# Fitting a minibinder to the edge of a leucine-rich repeat domain

The binder covers an exposed strand of its target, the loops on either side, and a short helical stretch near the end of the chain. This surface offers backbone groups for hydrogen bonding and hydrophobic side chains bordered by charged ones. It belongs to a leucine-rich repeat domain-containing protein from Candidatus Lokiarchaeota archaeon.

Target sequence: MSDIKFVEYKGVKYKILSDPDHMDFLNLSGLDIEDITDVKNLEKVKNLKSLILKDNRITKIAGLGNLMDLEYLILNGNNIRKIEGLDKLKS

The starting minibinder, 72 residues long: EETYDIFKIALKTKKEAEKLRKEIKEILGGFILVFFPAKMKKNPLYVFAPKNASKELLDKVEEKIRKEWKKQ

All structures and outcomes here come from computation, and none has been measured in an experiment. Each design is made from the best one so far, called the parent, and compared with it. Target residues are always identified as such, and all others belong to the binder.

## The paired strand and its flanks

The first design combines Tyr46Phe and Trp69Tyr. Tyr46, in the third strand, hydrogen-bonds to the backbone of target Leu89, while Trp69, in the second helix, lies against target His22, Glu71 and Tyr72. Computed binding goes down. Phe46, lacking the hydroxyl, has no lasting contact, and Tyr69 gains a hydrogen bond to target Ser50 but leaves target Glu71. Either loss could be responsible.

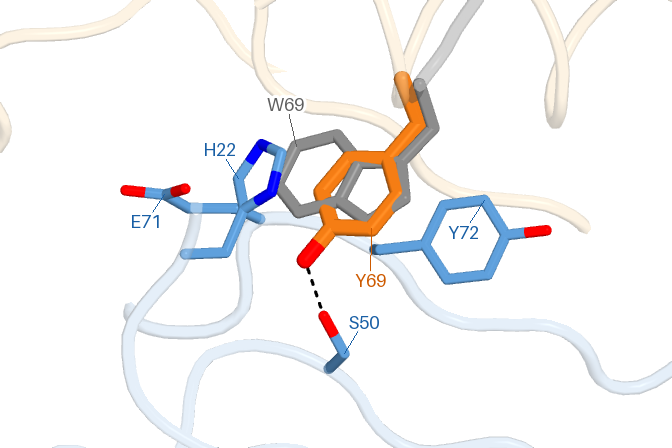
Trp69Tyr beside target His22, Ser50, Glu71 and Tyr72, with the old side chain gray, the new one orange and target residues blue. Throughout, dashed lines are the polar contacts of just the one model drawn; the description keeps to bonds found in a majority of the models.

Next come Lys8Ser and Glu62His. Lys8, in the first strand, pairs backbone to backbone with target Leu73 and hydrogen-bonds to the main chain of target Met68 and Leu70. Glu62, in the second helix, forms a salt bridge with target Lys54. The modelled interaction gets much weaker, and the binder can no longer be placed reliably. Serine's short reach and the lost negative charge are both plausible causes.

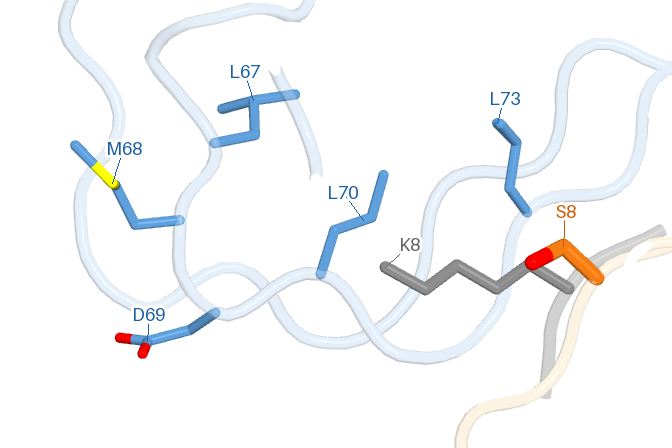
Lys8Ser with target Met68, Leu70 and Leu73.

Lys8Asn changes the same lysine, alongside Glu2Leu at a loop position that only grazes target Ile80 and Arg81. The pair is predicted to diminish binding sharply, and no dependable arrangement emerges. Because Glu2 makes so little contact, suspicion falls on the shorter, polar residue at position 8.

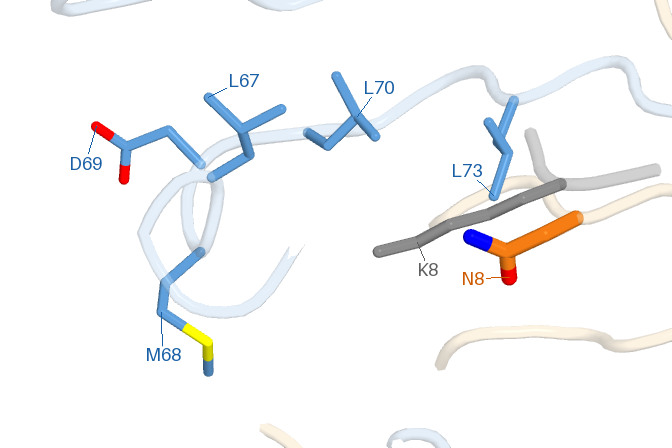
Lys8Asn near target Met68, Leu70 and Leu73.

Ile9His and Gln72Ser alter lightly engaged residues: Ile9, in the first strand, brushes target Glu71 and Tyr72, and the terminal Gln72 brushes target His22. Computed binding goes down steeply, leaving the binder's position uncertain. Such faint contacts do not explain so large a loss.

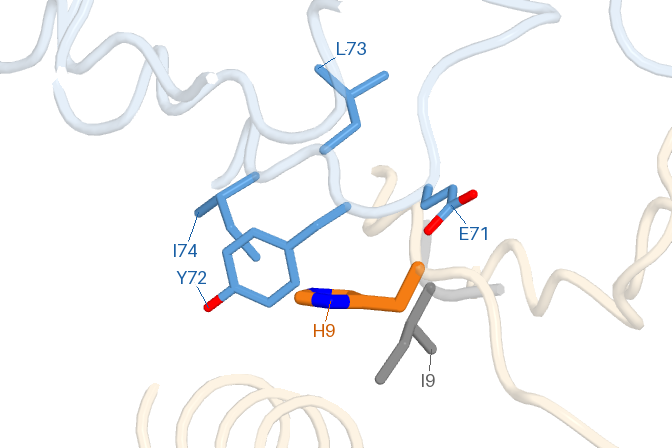
Ile9His laid onto the parent's pose, with target Glu71, Tyr72, Leu73 and Ile74.

Phe7Ser replaces a strand residue resting on target Ile74 and Asn76, while Lys8Arg replaces the lysine that reaches the target backbone. The modelled interaction becomes far weaker, with no trustworthy complex. Losing the ring probably uncovers hydrophobic surface, and arginine's broad tip may fit poorly despite its matching charge.

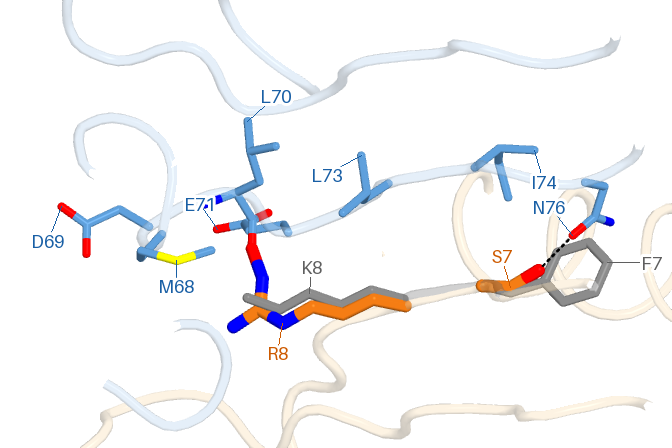
Lys8Arg and Phe7Ser with target Met68, Leu70, Leu73, Ile74 and Asn76.

Met40Tyr changes a loop residue touching target Ser91, and Trp69Leu changes the ring against target His22, Glu71 and Tyr72. Together they are predicted to diminish binding greatly. No clear placement survives, perhaps because leucine cannot cover what tryptophan does, or because tyrosine crowds the loop.

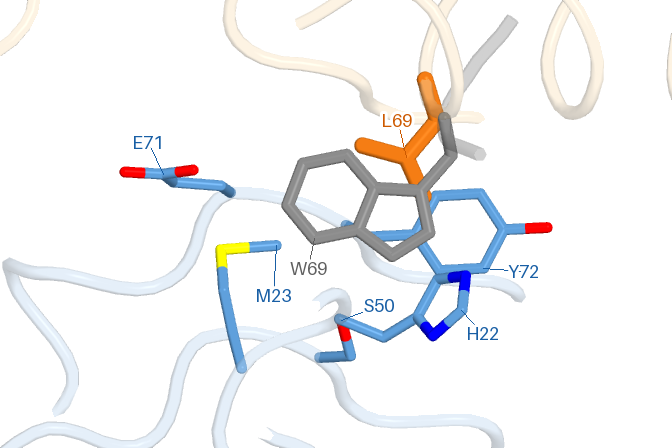
Trp69Leu with target His22, Met23, Ser50, Glu71 and Tyr72.

Asp5Glu comes with Phe7Leu. Asp5, in the N-terminal loop, touches target Asn76 and hydrogen-bonds to the backbone of target Gly77, while Phe7 covers target Ile74 and Asn76. Computed binding goes far down, and the bound geometry is unresolved. Both mutations preserve chemical character, which suggests that length or shape matters at one position or both.

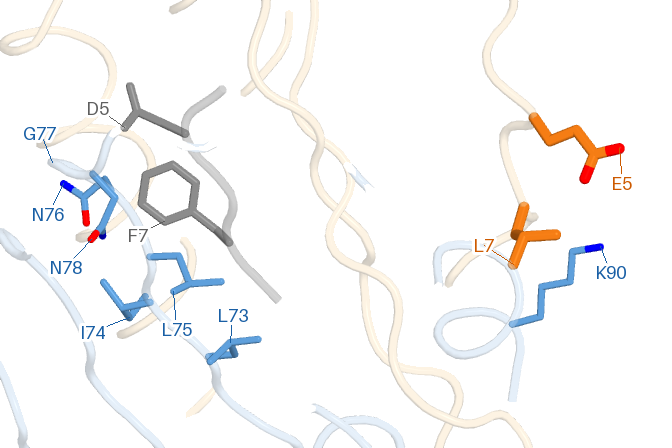
Asp5Glu and Phe7Leu laid onto the parent's pose, with target Ile74, Asn76 and Gly77.

Ile9Ser revisits the light contact with target Glu71 and Tyr72, while Lys42Tyr replaces a loop lysine salt-bridged to that glutamate. The modelled interaction gets much weaker, without a reliable structure to inspect. Tyrosine cannot keep the salt bridge, and serine may support the strand less well than the branched isoleucine.

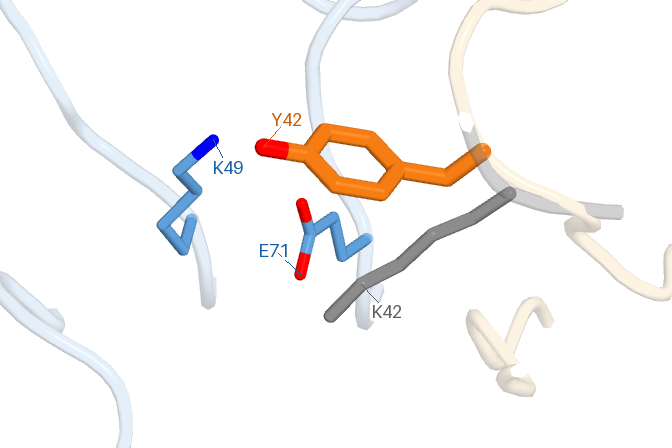
Lys42Tyr laid onto the parent's pose, beside target Lys49 and Glu71.

Tyr4Met is paired with Lys8Trp. Tyr4, in the N-terminal loop, shares a backbone hydrogen bond with target Ile80 and leans on target Ile83, while Lys8 bonds to target Met68, Leu70 and Leu73. Computed binding goes down. Met4 keeps the tyrosine's contacts, and Trp8 keeps the backbone pairing but trades its side-chain bonds for contact with target Leu70 through Leu73 and target Leu89. Trp69 loses target His22, so the bulky newcomer may shift the binder.

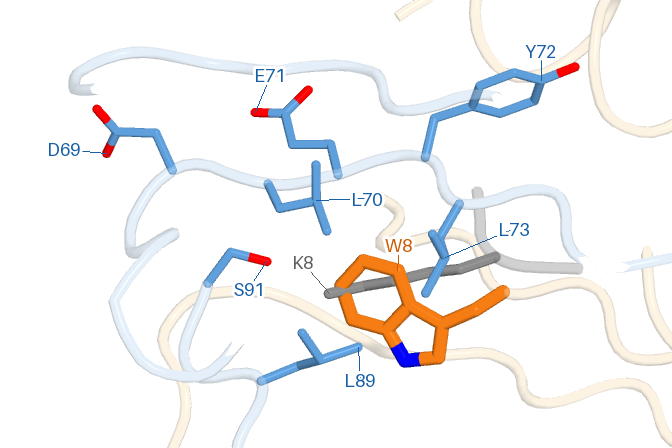
Lys8Trp among target Leu70, Glu71, Tyr72, Leu73 and Leu89.

Lys8Met replaces the same hydrogen-bonding lysine, and Glu2Lys reverses a charge at the fringe of target Ile80 and Arg81. The modelled interaction is essentially unchanged, so the starting design remains the parent. Lys2 stays peripheral, while Met8 keeps the backbone pairing and lies along target Leu70, Glu71 and Leu73. A long, slender side chain may matter more here than a positive charge.

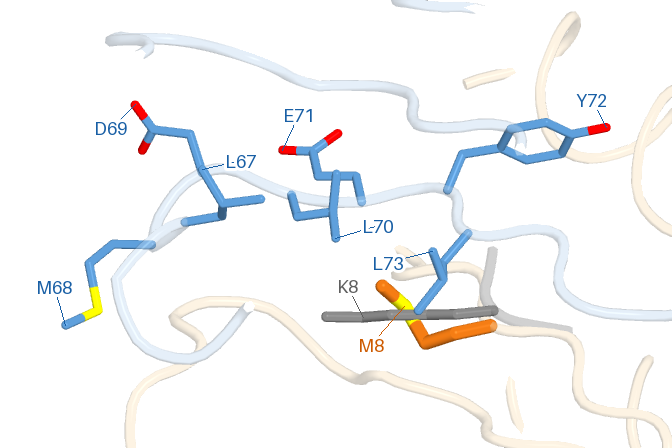
Lys8Met alongside target Leu70, Glu71 and Leu73.

## The N-terminal loop and its junction with the strand

Asp5Asn neutralizes the residue beside target Asn76 and Gly77, and Glu16Lys changes a first-helix residue with no regular target partner. Computed binding goes up, and both mutations enter the parent. Asn5 keeps the aspartate's contacts, Lys16 stays unengaged, and Ile9 settles against target Tyr72. Asparagine's amide can donate a hydrogen bond, which may suit the target backbone, but the shift in overall charge could also contribute.

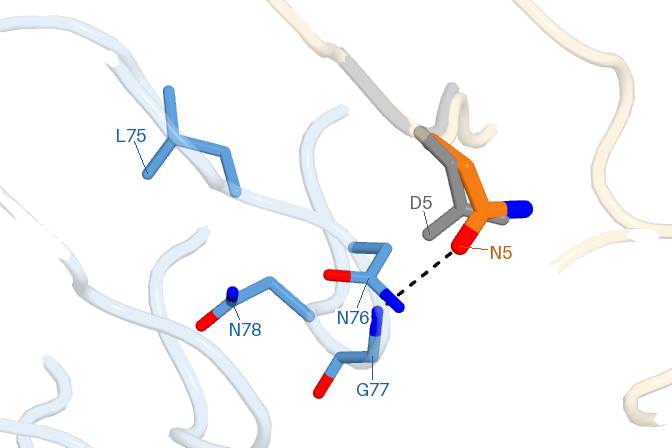
Asp5Asn with target Leu75, Asn76, Gly77 and Asn78.

Ile9Lys and Ala10Lys alter neighbors in the first strand. Ile9 now touches target Tyr72, and Ala10 sits against target Glu71, pairing with its backbone. These mutations are predicted to diminish binding severely, and the binder finds no convincing position. Adjacent long, charged side chains may disturb this close pairing, even with a glutamate nearby.

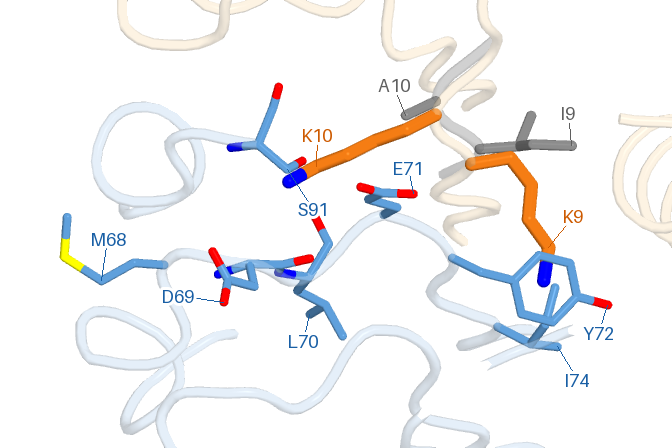
Ile9Lys and Ala10Lys laid onto the parent's pose, near target Leu70, Glu71 and Tyr72.

Lys8Glu and Lys42Glu both reverse a charge. In this parent, Lys8 bonds to the backbone of target Leu70 and Leu73, and Lys42 forms a salt bridge with target Glu71 near target Lys49. The modelled interaction gets far weaker, with no well-defined complex. The new carboxylates are probably unwelcome among backbone carbonyls and the target's acidic Asp69 and Glu71.

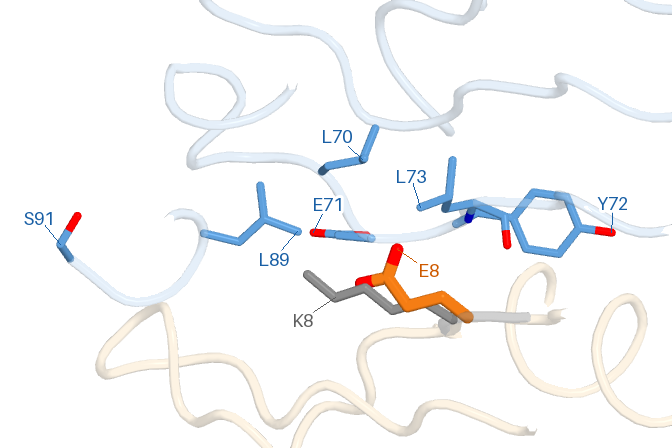
Lys8Glu with target Leu70, Glu71, Leu73 and Leu89.

Ile6Leu reshapes a loop residue nestled against target Leu75 and Ile80, while Ala10His enlarges the residue paired with target Glu71. Computed binding goes down. The backbone bonds persist and His10 still touches the glutamate, but Leu6 loses target Ile80 and Ile9 loses target Tyr72. Isoleucine's branching may fit better, although histidine's bulk could share the blame.

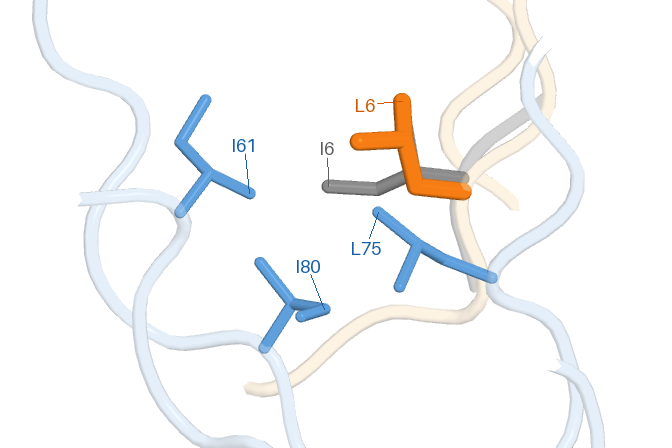
Ile6Leu with target Ile61, Leu75 and Ile80.

Glu2Tyr changes the residue skimming target Ile80 and Arg81, and Tyr4Phe removes the hydroxyl from the ring on target Ile83. Computed binding stays about level, and neither mutation is kept. Tyr2 remains marginal, while Phe4 preserves both the ring contact and the backbone bond to target Ile80. The hydroxyl appears dispensable.

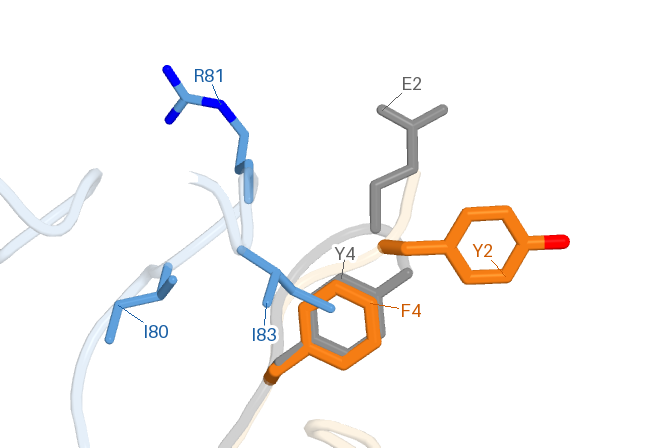
Tyr4Phe and Glu2Tyr beside target Ile80, Arg81 and Ile83.

## The sheet facing the target's C-terminal end

Phe35Glu and Leu45Arg lie in the second and third strands, where neither old residue consistently touches the target in this parent. The modelled interaction gets stronger, and both are carried forward. Arg45 hydrogen-bonds to the backbone of target Ser91, while Glu35 remains unengaged. Tyr4 adds contact with target Arg81 and Lys82, and Lys8 bonds to the backbone of target Leu89. Some contacts disappear, including Ile9 with target Tyr72 and the Lys42 salt bridge to target Glu71. Arginine's reach plausibly helps, though its effect is not isolated.

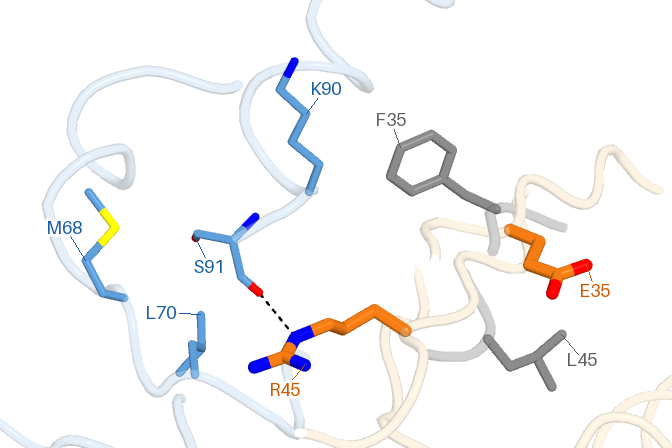
Leu45Arg and Phe35Glu, with the old binder laid onto the new pose, near target Met68, Leu70, Lys90 and Ser91.

Thr3Gln alters a loop residue against target Asn79, and Phe36Asp replaces a second-strand ring lying on target Lys90. This design is predicted to diminish binding. Gln3 gains a hydrogen bond to target Asn79, but Asp36 finds no stable partner, Val47 loses target Leu89, and Lys55 loses its salt bridge to target Asp55. The losses along the sheet may outweigh the added bond.

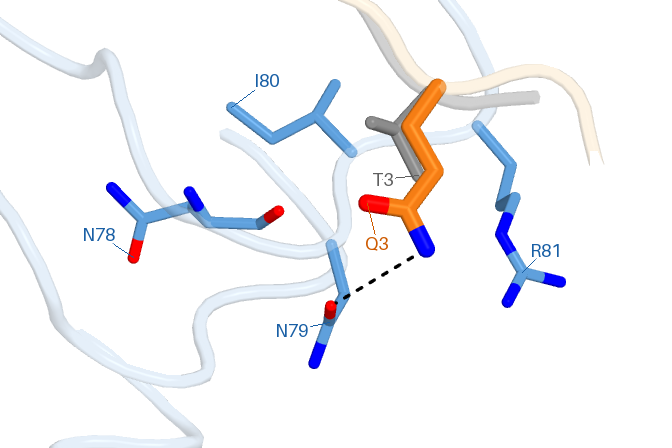
Thr3Gln with target Asn78, Asn79, Ile80 and Arg81.

Lys39Gln changes a loop residue without a persistent target contact, while Val47Ile enlarges a third-strand residue touching target Leu89. The pair is predicted to boost binding, and this design becomes the parent. Ile47 reaches target Leu86 as well as Leu89, and Phe36 adds target Asp87. Since Gln39 stays unengaged, fuller hydrophobic packing is the likelier explanation, though the mutations are only tested together.

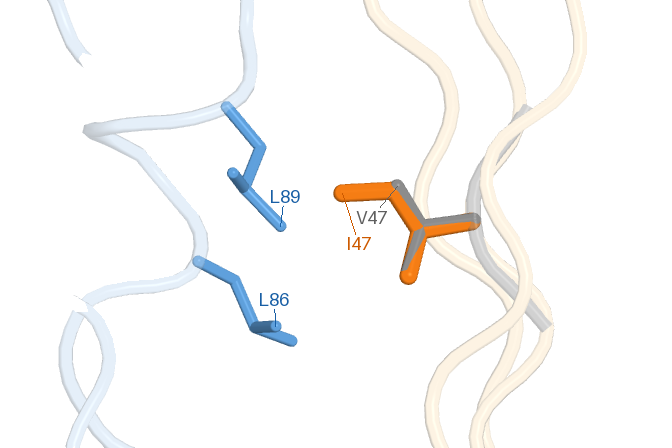
Val47Ile with target Leu86 and Leu89.

Glu1Pro changes the N-terminal residue, now only brushing target Arg81, and Phe36Arg replaces the ring against target Asp87 and Lys90. Computed binding goes down sharply. Pro1 rests on target Arg81, but Arg36 holds no contact, Ile32 loses target Ile83, and Lys8 and Lys42 lose hydrogen bonds to target Leu89 and Met68, respectively. Both charges at position 36 accompany losses, suggesting that this site prefers a nonpolar ring.

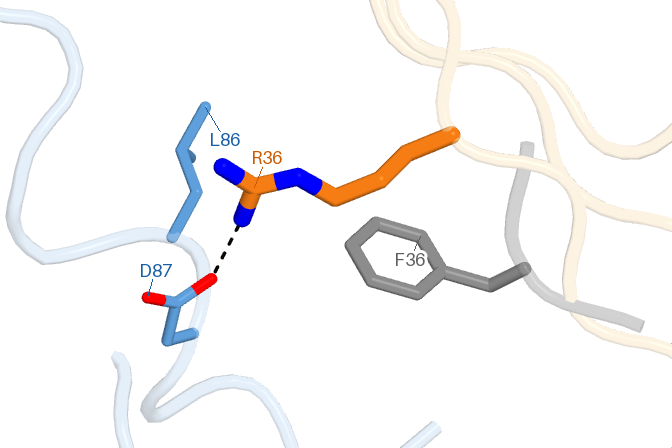
Phe36Arg, with the old binder laid onto the new pose, beside target Leu86 and Asp87.

## The whole interface

The best design carries Asp5Asn, Glu16Lys, Phe35Glu, Lys39Gln, Leu45Arg and Val47Ile. Its modelled interaction is far stronger than that of the starting design, and its interface is predicted with confidence.

Final sequence: EETYNIFKIALKTKKKAEKLRKEIKEILGGFILVEFPAQMKKNPRYIFAPKNASKELLDKVEEKIRKEWKKQ

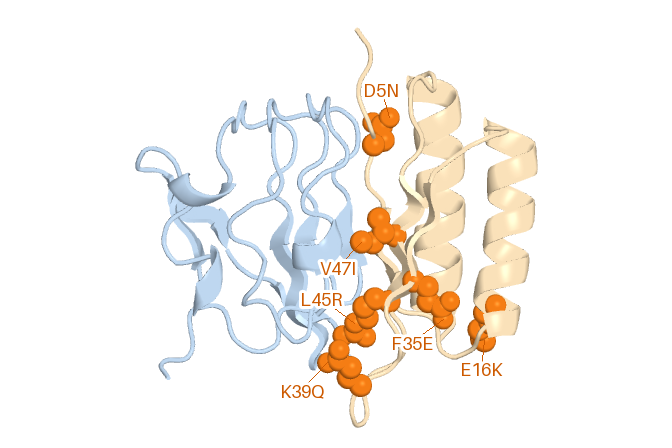
The whole final complex, with the target pale blue, the binder pale orange and side chains that differ from the start as orange spheres.

The predictions favor a binder that runs along the target's exposed backbone, with positions 4, 6, 8 and 10 pairing with target Ile80, Leu75, Leu73 and Glu71. Along this stretch they favor tyrosine or phenylalanine at 4, asparagine at 5, isoleucine at 6 and 9, phenylalanine at 7 and alanine at 10. Position 8 appears to want a long, slender side chain such as lysine or methionine.

On one flank, the favored design sets Phe36 and Ile47 against the target's C-terminal stretch and extends Arg45 to target Ser91. On the other, Trp69 covers the surface around target Tyr72, and Glu62 meets target Lys54. Lys42 complements the acidic target loop, ending up salt-bridged to target Asp69.

The predictions argue against short, acidic or bulky residues at 8, smaller side chains at 7 and 69, polar replacements at 9, and either charge at 36. Because every design changes a pair of residues, each of these preferences is an inference about one position from a shared outcome.